The target was the transcription factor Pcc1 from Candidatus Woesearchaeota archaeon.

Target sequence: MNYELDLKVFGDSKKLFECFQPEILKGDRAAVDLKQKDKYLLLKIKAKDSIALRAMMNSISKLLTVYEKIGKIS

Starting antibody Fv, with each chain numbered sequentially: VH: EVQLQQSGPELVKPGASVKMSCKASGYTFTSYFMHWVKQKPGQGLEWIGYINPYNGNTKYNEKFKGKATLTSDKSSSTAYMELSSLTSEDSAVYYCARFANGAYWGQGTLVTVSA VL: DIVMTQSPATLSVTPGDRVSLSCRASQSVDDEVHWYRQKSHESPRLLIKYATERASGIPSRFSGSGSGSDFTLSINSVEPEDVGVYYCQNDEDDPETFGSGTKLEIK

Modelled complex:
Amino acid sequence: MNYELDLKVFGDSKKLFECFQPEILKGDRAAVDLKQKDKYLLLKIKAKDSIALRAMMNSISKLLTVYEKIGKIS
Amino acid sequence: EVQLQQSGPELVKPGASVKMSCKASGYTFTSYFMHWVKQKPGQGLEWIGYINPYNGNTKYNEKFKGKATLTSDKSSSTAYMELSSLTSEDSAVYYCARFANGAYWGQGTLVTVSA
Amino acid sequence: DIVMTQSPATLSVTPGDRVSLSCRASQSVDDEVHWYRQKSHESPRLLIKYATERASGIPSRFSGSGSGSDFTLSINSVEPEDVGVYYCQNDEDDPETFGSGTKLEIK
Repeated sequence: MNYELDLKVFGDSKKLFECFQPEILKGDRAAVDLKQKDKYLLLKIKAKDSIALRAMMNSISKLLTVYEKIGKIS
Repeated sequence: EVQLQQSGPELVKPGASVKMSCKASGYTFTSYFMHWVKQKPGQGLEWIGYINPYNGNTKYNEKFKGKATLTSDKSSSTAYMELSSLTSEDSAVYYCARFANGAYWGQGTLVTVSA
Repeated sequence: DIVMTQSPATLSVTPGDRVSLSCRASQSVDDEVHWYRQKSHESPRLLIKYATERASGIPSRFSGSGSGSDFTLSINSVEPEDVGVYYCQNDEDDPETFGSGTKLEIK
């Protein structure tokens, strides 16, 4: 894997965890591991090349957009 | 109320295996990692690993790979740990714990390995 | 593995004393340090999370400070119920690690 990225997503770690649990972020050229923390979800992203990285980040961004629309708190 | 109820103490012989349970109640079992921690008598805490009950994925401390096996059952909201090839070094209290949105620990399961 | 070094190993105090317990990480863990107290024959209880945040129901005499690699748990007026072993925990990276503990005793 040529690229690694750690992304911290602060928010409701239960709801974030539930949002990202489906294995739709899985591929043969990129992977994401989830680590649940008390006040954030950690996304540990690995990708073989820049094309795989961009595709993974696009998928993650779409899920974050869904989470923001559903999970508004105030 | 969040509760983690662990199975009772085990007295086992060297070379055997033991499987203990941790039943979760008061929260959505599949929405949180379950961690396991070892504590030898009079000693500190040692992280074993965690299981994601949603999909069964595990992460282990390298020290416990081959020793501990973590599983879970969604339908009973129960996490399990199996320890294999027991030696006297495995005599300890073993805790299950949830470390997200607070910290919740089971009461511990005492394992005594005796010839 | 990140090593969490706690000092002192044992601390003997008089009720009402202000005490500080040290926890040092072998590399930076930002603020990913949590503090527990374990009373005899009990499971650990969370006191402080993320170096400085008091957990729900924890008395205000407990406070935490530090970031990076040096962390302190303070008790501004020790009470007899505070007897036990105090552990710091790192969860910045895998494996998660605990310090060796500081035993707090009343003289």

All structures and effects on binding here were computational predictions, not measurements.

## Design 1: heavy A100T

Heavy A100T, in CDR-H3, was predicted to enhance affinity. Alanine had simply rested against Q36 on a target strand. Threonine kept that contact and hydrogen-bonded to both the side chain and backbone of Q36. Its hydroxyl probably suited this polar spot well enough to outweigh heavy F33 losing touch with target K35 and Q36. This design became the parent.

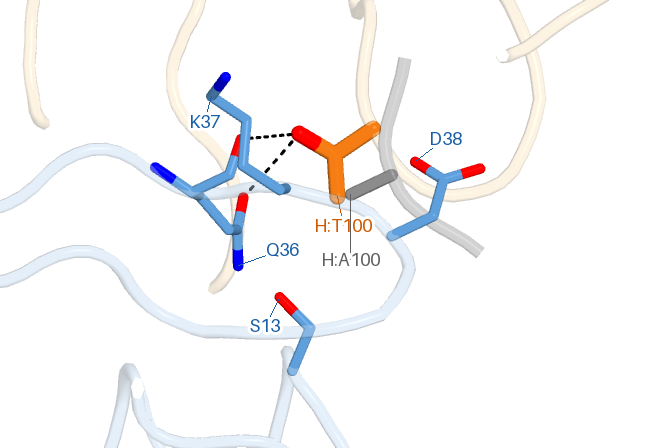
Heavy A100T near target Q36, K37 and D38, with the old side chain gray, the new one orange and target residues blue. Only one of the repeated predictions is pictured each time, with dashes for its possible hydrogen bonds; the text counts only contacts that most of the models share.

## Design 2: heavy N55E and T100D

With heavy N55E and T100D, predicted affinity declined sharply. No reliable pose emerged. In the parent, N55 in CDR-H2 only grazed target Q21, while T100 hydrogen-bonded to target Q36. An aspartate at 100 might have been repelled by nearby target D38, but neither edit was tested alone. Both were dropped.

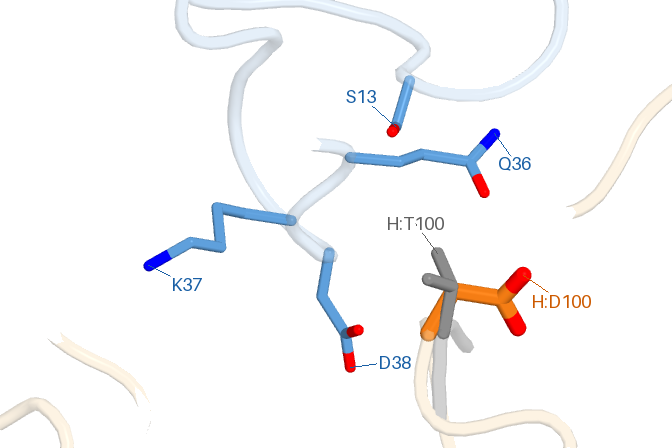
Heavy T100D laid onto the parent's pose, near target Q36, K37 and D38.

## Design 3: heavy S31E

The heavy S31E variant, edited in CDR-H1, was expected to bind the target worse. Serine had sat against K14 and E18 on the target helix, hydrogen-bonding to E18. Glutamate made a salt bridge with K14 and kept the backbone bond to target Q36, but replaced the bond to E18 with a close approach of like charges. That repulsion probably outweighed both the bridge and new contacts from heavy F33 and Y50 to the target strand. Serine stayed.

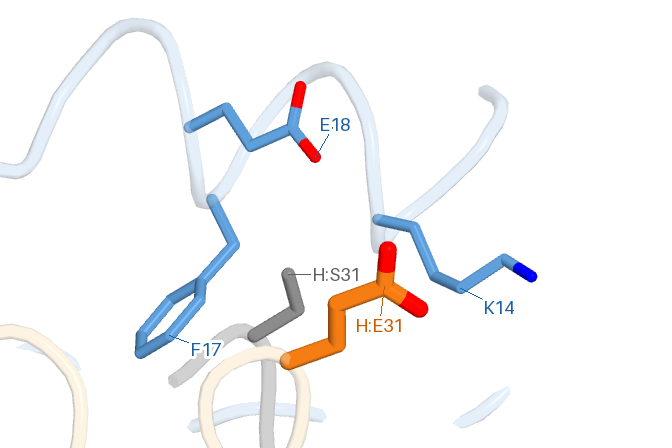
Heavy S31E beside target K14, F17 and E18.

## Design 4: heavy Y32T

Relative to the parent, heavy Y32T seemed to strongly disfavor the modelled complex. The tyrosine, in CDR-H1, had lain against target K14, and with threonine the complex could not be placed with confidence. An aromatic ring offers a lysine a broad surface that a short, branched side chain cannot, and this one may also have supported its own loop. The edit was discarded.

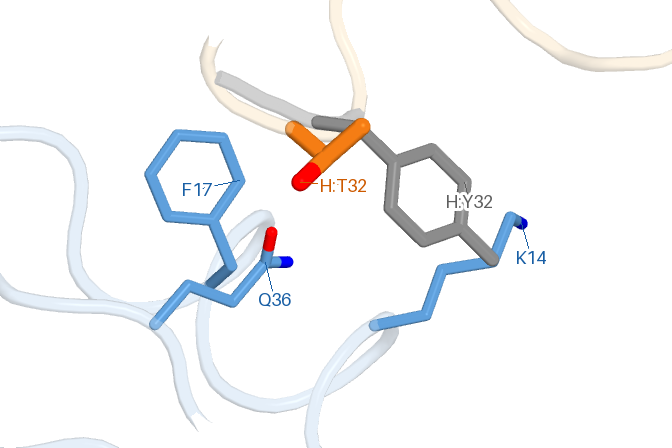
Heavy Y32T laid onto the parent's pose, near target K14, F17 and Q36.

## Design 5: heavy S31N and G102T

Heavy S31N with G102T was classed as strongly affinity-reducing in the prediction. There was no trustworthy pose to inspect. Asparagine might have disturbed the serine's fit against target K14 and E18. G102, in CDR-H3, had only brushed target D38, but replacing a glycine can restrict a loop's shape. Either edit could have been responsible, and neither was kept.

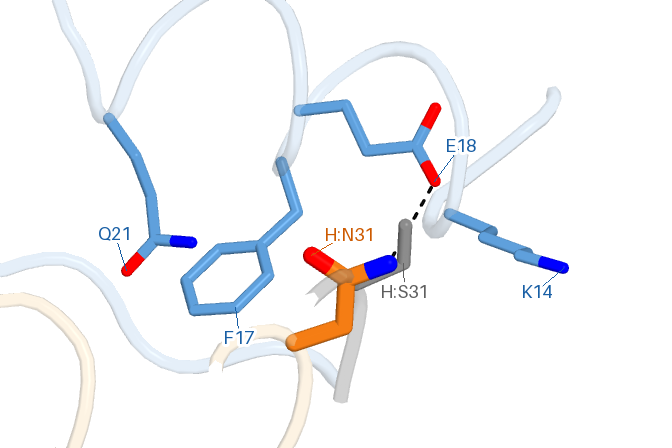
Heavy S31N with target K14, F17, E18 and Q21.

## Design 6: heavy T28A

For the heavy T28A variant, computed affinity held steady. Threonine and alanine alike made only glancing contact with target K14, so the hydroxyl at this edge of CDR-H1 apparently contributed little. The parent was retained.

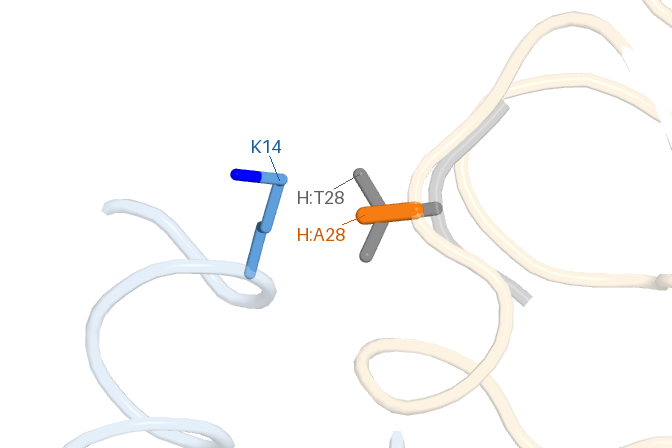
Heavy T28A near target K14.

## Design 7: heavy S31A and Y32K

The variant carrying heavy S31A and Y32K was predicted to bind far worse. It gave no dependable pose. Alanine removed the hydroxyl that had bonded to target E18, while lysine replaced the ring beside target K14 with a like charge. Losing the tyrosine had been damaging by itself in design 4, but the shares here could not be separated. Both edits were dropped.

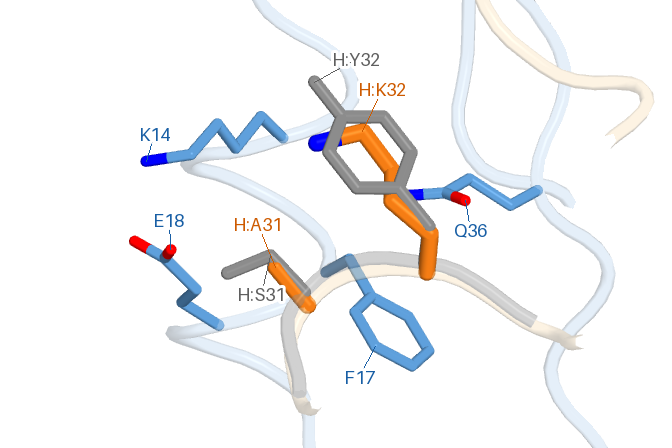
Heavy S31A and Y32K laid onto the parent's pose, near target K14, F17, E18 and Q36.

## Design 8: heavy T28H and Y32R

Compared with the parent, heavy T28H and Y32R appeared to weigh heavily against complex formation in the model. Again the binder had no well-defined placement. T28 had been marginal to the interface, so suspicion fell on the arginine, which removed the ring and brought positive charge toward target K14. A cost from histidine could not be excluded, and the parent stood.

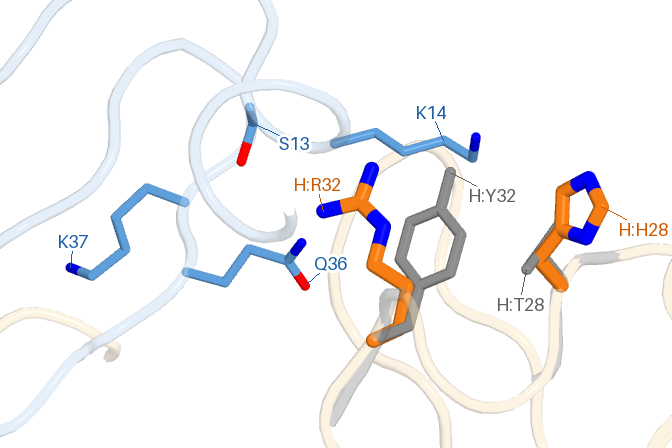
Heavy Y32R and T28H laid onto the parent's pose, near target S13, K14, Q36 and K37.

## Design 9: heavy F33Q and N57K

Heavy F33Q with N57K was computed to be strongly affinity-enhancing. Phenylalanine, in CDR-H1, had packed against target F17 and L34. Glutamine still met F17, but also lay against target Q36 and hydrogen-bonded to the backbone of L34 and Q36, while its own backbone bonded to Q36. An amide can both donate and accept hydrogen bonds, which suits an exposed strand edge.

In CDR-H2, N57 had made no lasting contact, and lysine just reached target V32. Heavy Y50 also gained a bond to the target L34 backbone and contact with K35, while light D91 traded its salt bridge with target K37 for packing. The contacts pointed to glutamine as the larger contributor, though the edits were not tested separately. Both were carried into the new parent.

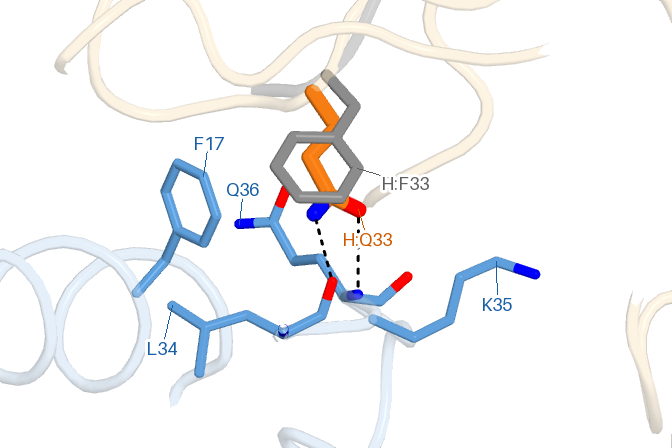
Heavy F33Q among target F17, L34, K35 and Q36.

## Design 10: heavy T100S and light D94P

With heavy T100S and light D94P, modelled affinity declined. In this parent T100 only packed against target Q36, and serine kept that contact while adding a hydrogen bond. Proline, in CDR-L3, gave up the aspartate's salt bridge with target K35 and instead rested against K35 and K44.

Light D91 and D93 formed bridges to target K35 and K44 respectively, but D93 also approached the like-charged target D6. The altered charge pairing may have been the cost, though the missing threonine methyl could also have mattered. Neither edit was kept.

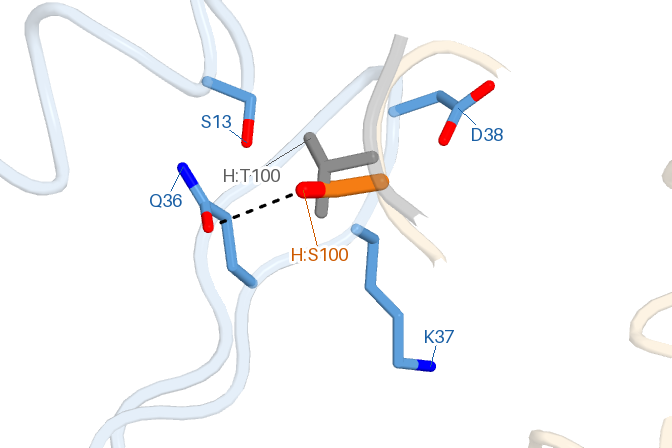
Heavy T100S near target Q36, K37 and D38.

## Design 11: heavy Q33V and light D94Y

The variant with heavy Q33V and light D94Y was expected to bind less well. Valine still touched target F17 but lost the hydrogen bonds to L34 and Q36, and heavy Y50 came away from target K35. Tyrosine lay against K35 without the aspartate's salt bridge.

New bridges from heavy K59, light D91 and light D93 to target D33, K35 and K44 respectively did not make up the difference. Both edits removed polar contacts to the same strand, so neither could be singled out. The parent was unchanged.

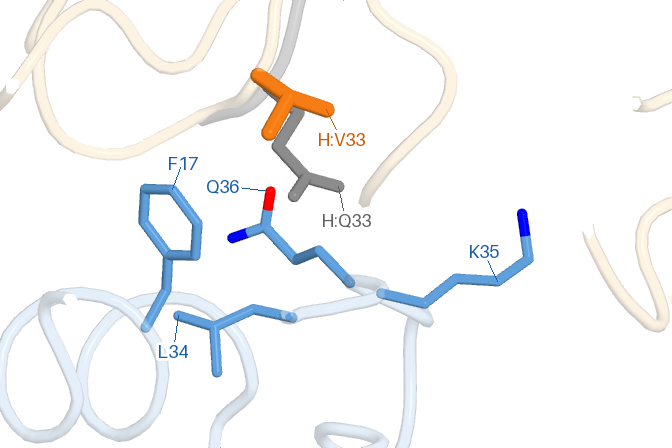
Heavy Q33V among target F17, L34, K35 and Q36.

## Design 12: heavy Y32V

Relative to the parent, heavy Y32V seemed to disfavor the predicted complex. Valine still contacted target K14, but heavy S31 no longer did, and heavy R98 now lay close to that lysine's positive charge. The ring may therefore have served as both a packing surface and a spacer, consistent with the losses in every design that replaced it. Tyrosine stayed.

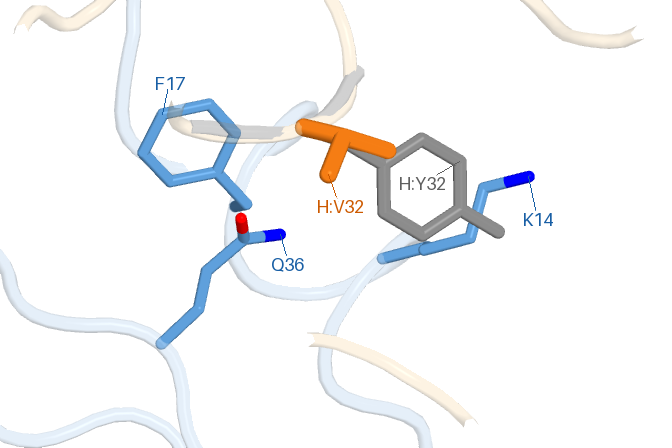
Heavy Y32V near target K14, F17 and Q36.

## Design 13: heavy T30M

Heavy T30M came out as affinity-neutral in the prediction. Threonine, in CDR-H1, had scarcely touched target F17, and the longer, more hydrophobic methionine did no more. It apparently found no surface to bury against and was not adopted.

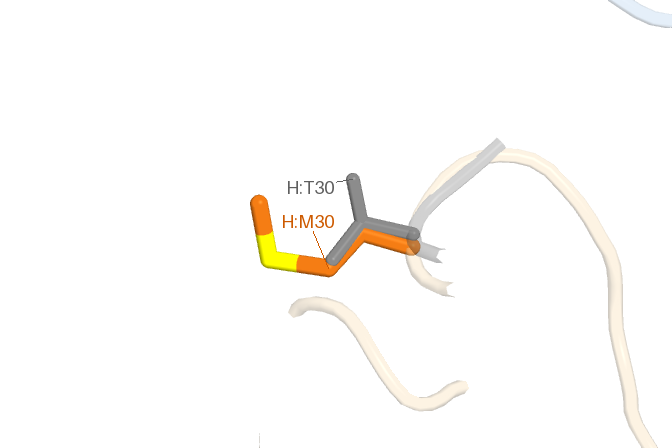
Heavy T30M, with no target residue close enough to be drawn.

## Design 14: heavy K57R

For the heavy K57R variant, predicted affinity was essentially unchanged. Lysine had skimmed target V32, whereas arginine formed a salt bridge with target D33. An exposed ion pair often gains little over contact with water, which might explain the lack of benefit. Lysine was retained.

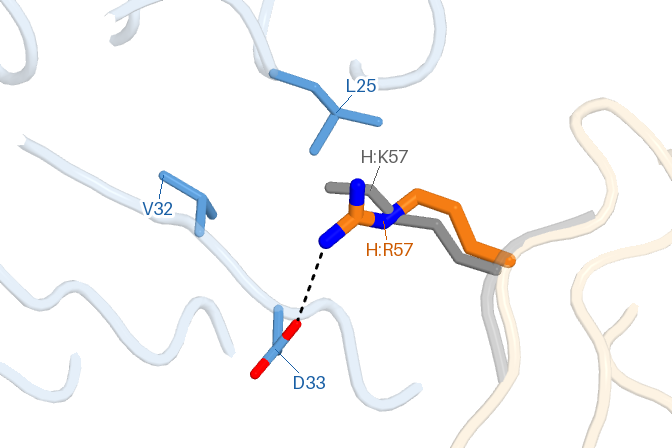
Heavy K57R near target L25, V32 and D33.

## Design 15: heavy T58A and light E92Y

The variant with heavy T58A and light E92Y was predicted to bind about as well as the parent. Heavy position 58, in CDR-H2, stayed clear of the target with either residue. In CDR-L3, tyrosine only grazed target K37, as glutamate had. A new salt bridge between heavy K59 and target D33 brought no evident gain, and neither edit was carried forward.

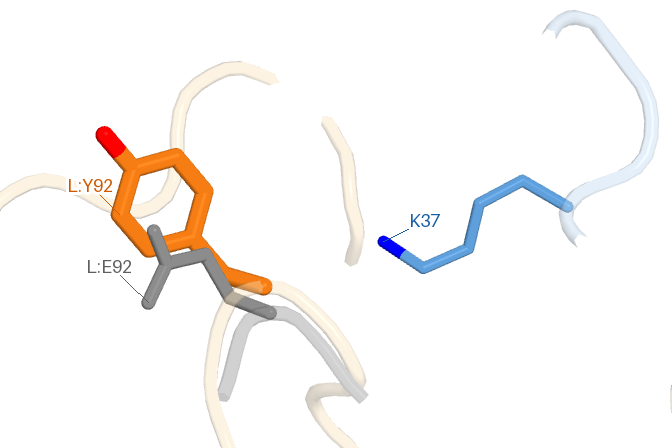
Light E92Y near target K37.

## Design 16: heavy N55R

Against the parent, heavy N55R seemed to leave modelled complex formation unaffected. Asparagine had made slight contact with Q21 on the target helix, and arginine hydrogen-bonded to its backbone. Holding a long, flexible side chain in place may have cost about as much as the bond returned. The edit was not kept.

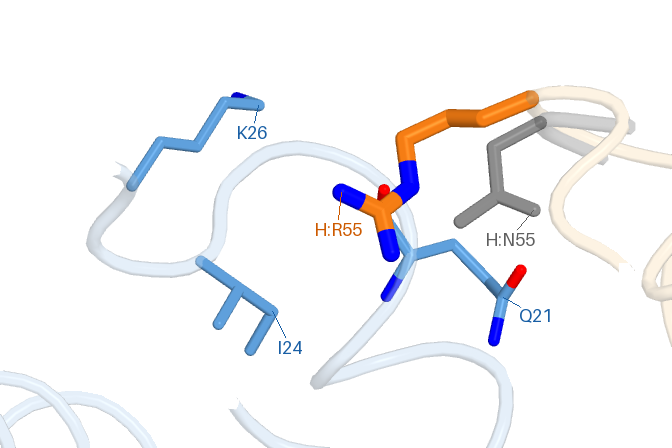
Heavy N55R near target Q21, I24 and K26.

## What the predictions favored

The best overall was design 9, carrying heavy F33Q, N57K and A100T. It had a confidently modelled interface and was predicted to bind far better than the starting antibody.

Final sequence: VH: EVQLQQSGPELVKPGASVKMSCKASGYTFTSYQMHWVKQKPGQGLEWIGYINPYNGKTKYNEKFKGKATLTSDKSSSTAYMELSSLTSEDSAVYYCARFTNGAYWGQGTLVTVSA VL: DIVMTQSPATLSVTPGDRVSLSCRASQSVDDEVHWYRQKSHESPRLLIKYATERASGIPSRFSGSGSGSDFTLSINSVEPEDVGVYYCQNDEDDPETFGSGTKLEIK

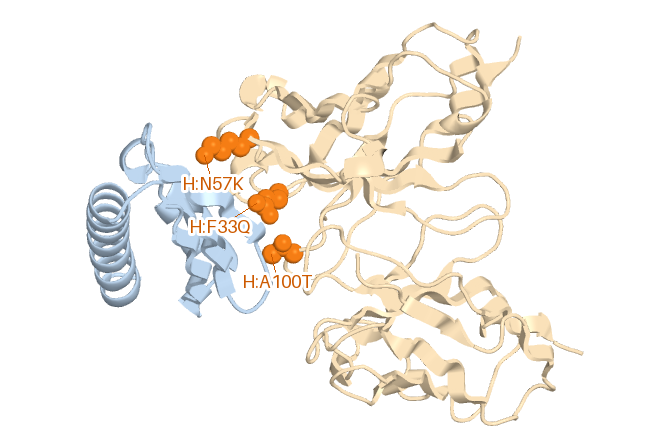
The whole final complex, with the target pale blue, the binder pale orange and side chains that differ from the start as orange spheres.

Along the target strand from L34 to Q36, the predictions favored neutral polar side chains: glutamine at heavy 33 and tyrosine at heavy 50 to bond to the backbone, and threonine at heavy 100 against Q36. On the helix, they favored a small hydroxyl at heavy 31 for target E18 and the tyrosine ring at heavy 32 against target K14.

Other contacts persisted but were never tested by an edit. Heavy N52 and Y54 met target Q21, while heavy N101, light K49 and light Y50 held target D38. Acidic light E32, E53 and E96 paired with target K37, K39 and K35 respectively, and light D91 lay against K37. Light D94 also bridged to K35, and both designs that replaced it fared worse, although each carried another edit.

The predictions argued against replacing heavy Y32, placing an acid beside target E18, or trading the polar contacts along the strand for hydrophobic ones. Heavy 28, 30, 55, 57 and 58 and light 92 each tolerated an edit, but even an added salt bridge or hydrogen bond at that rim brought no predicted gain.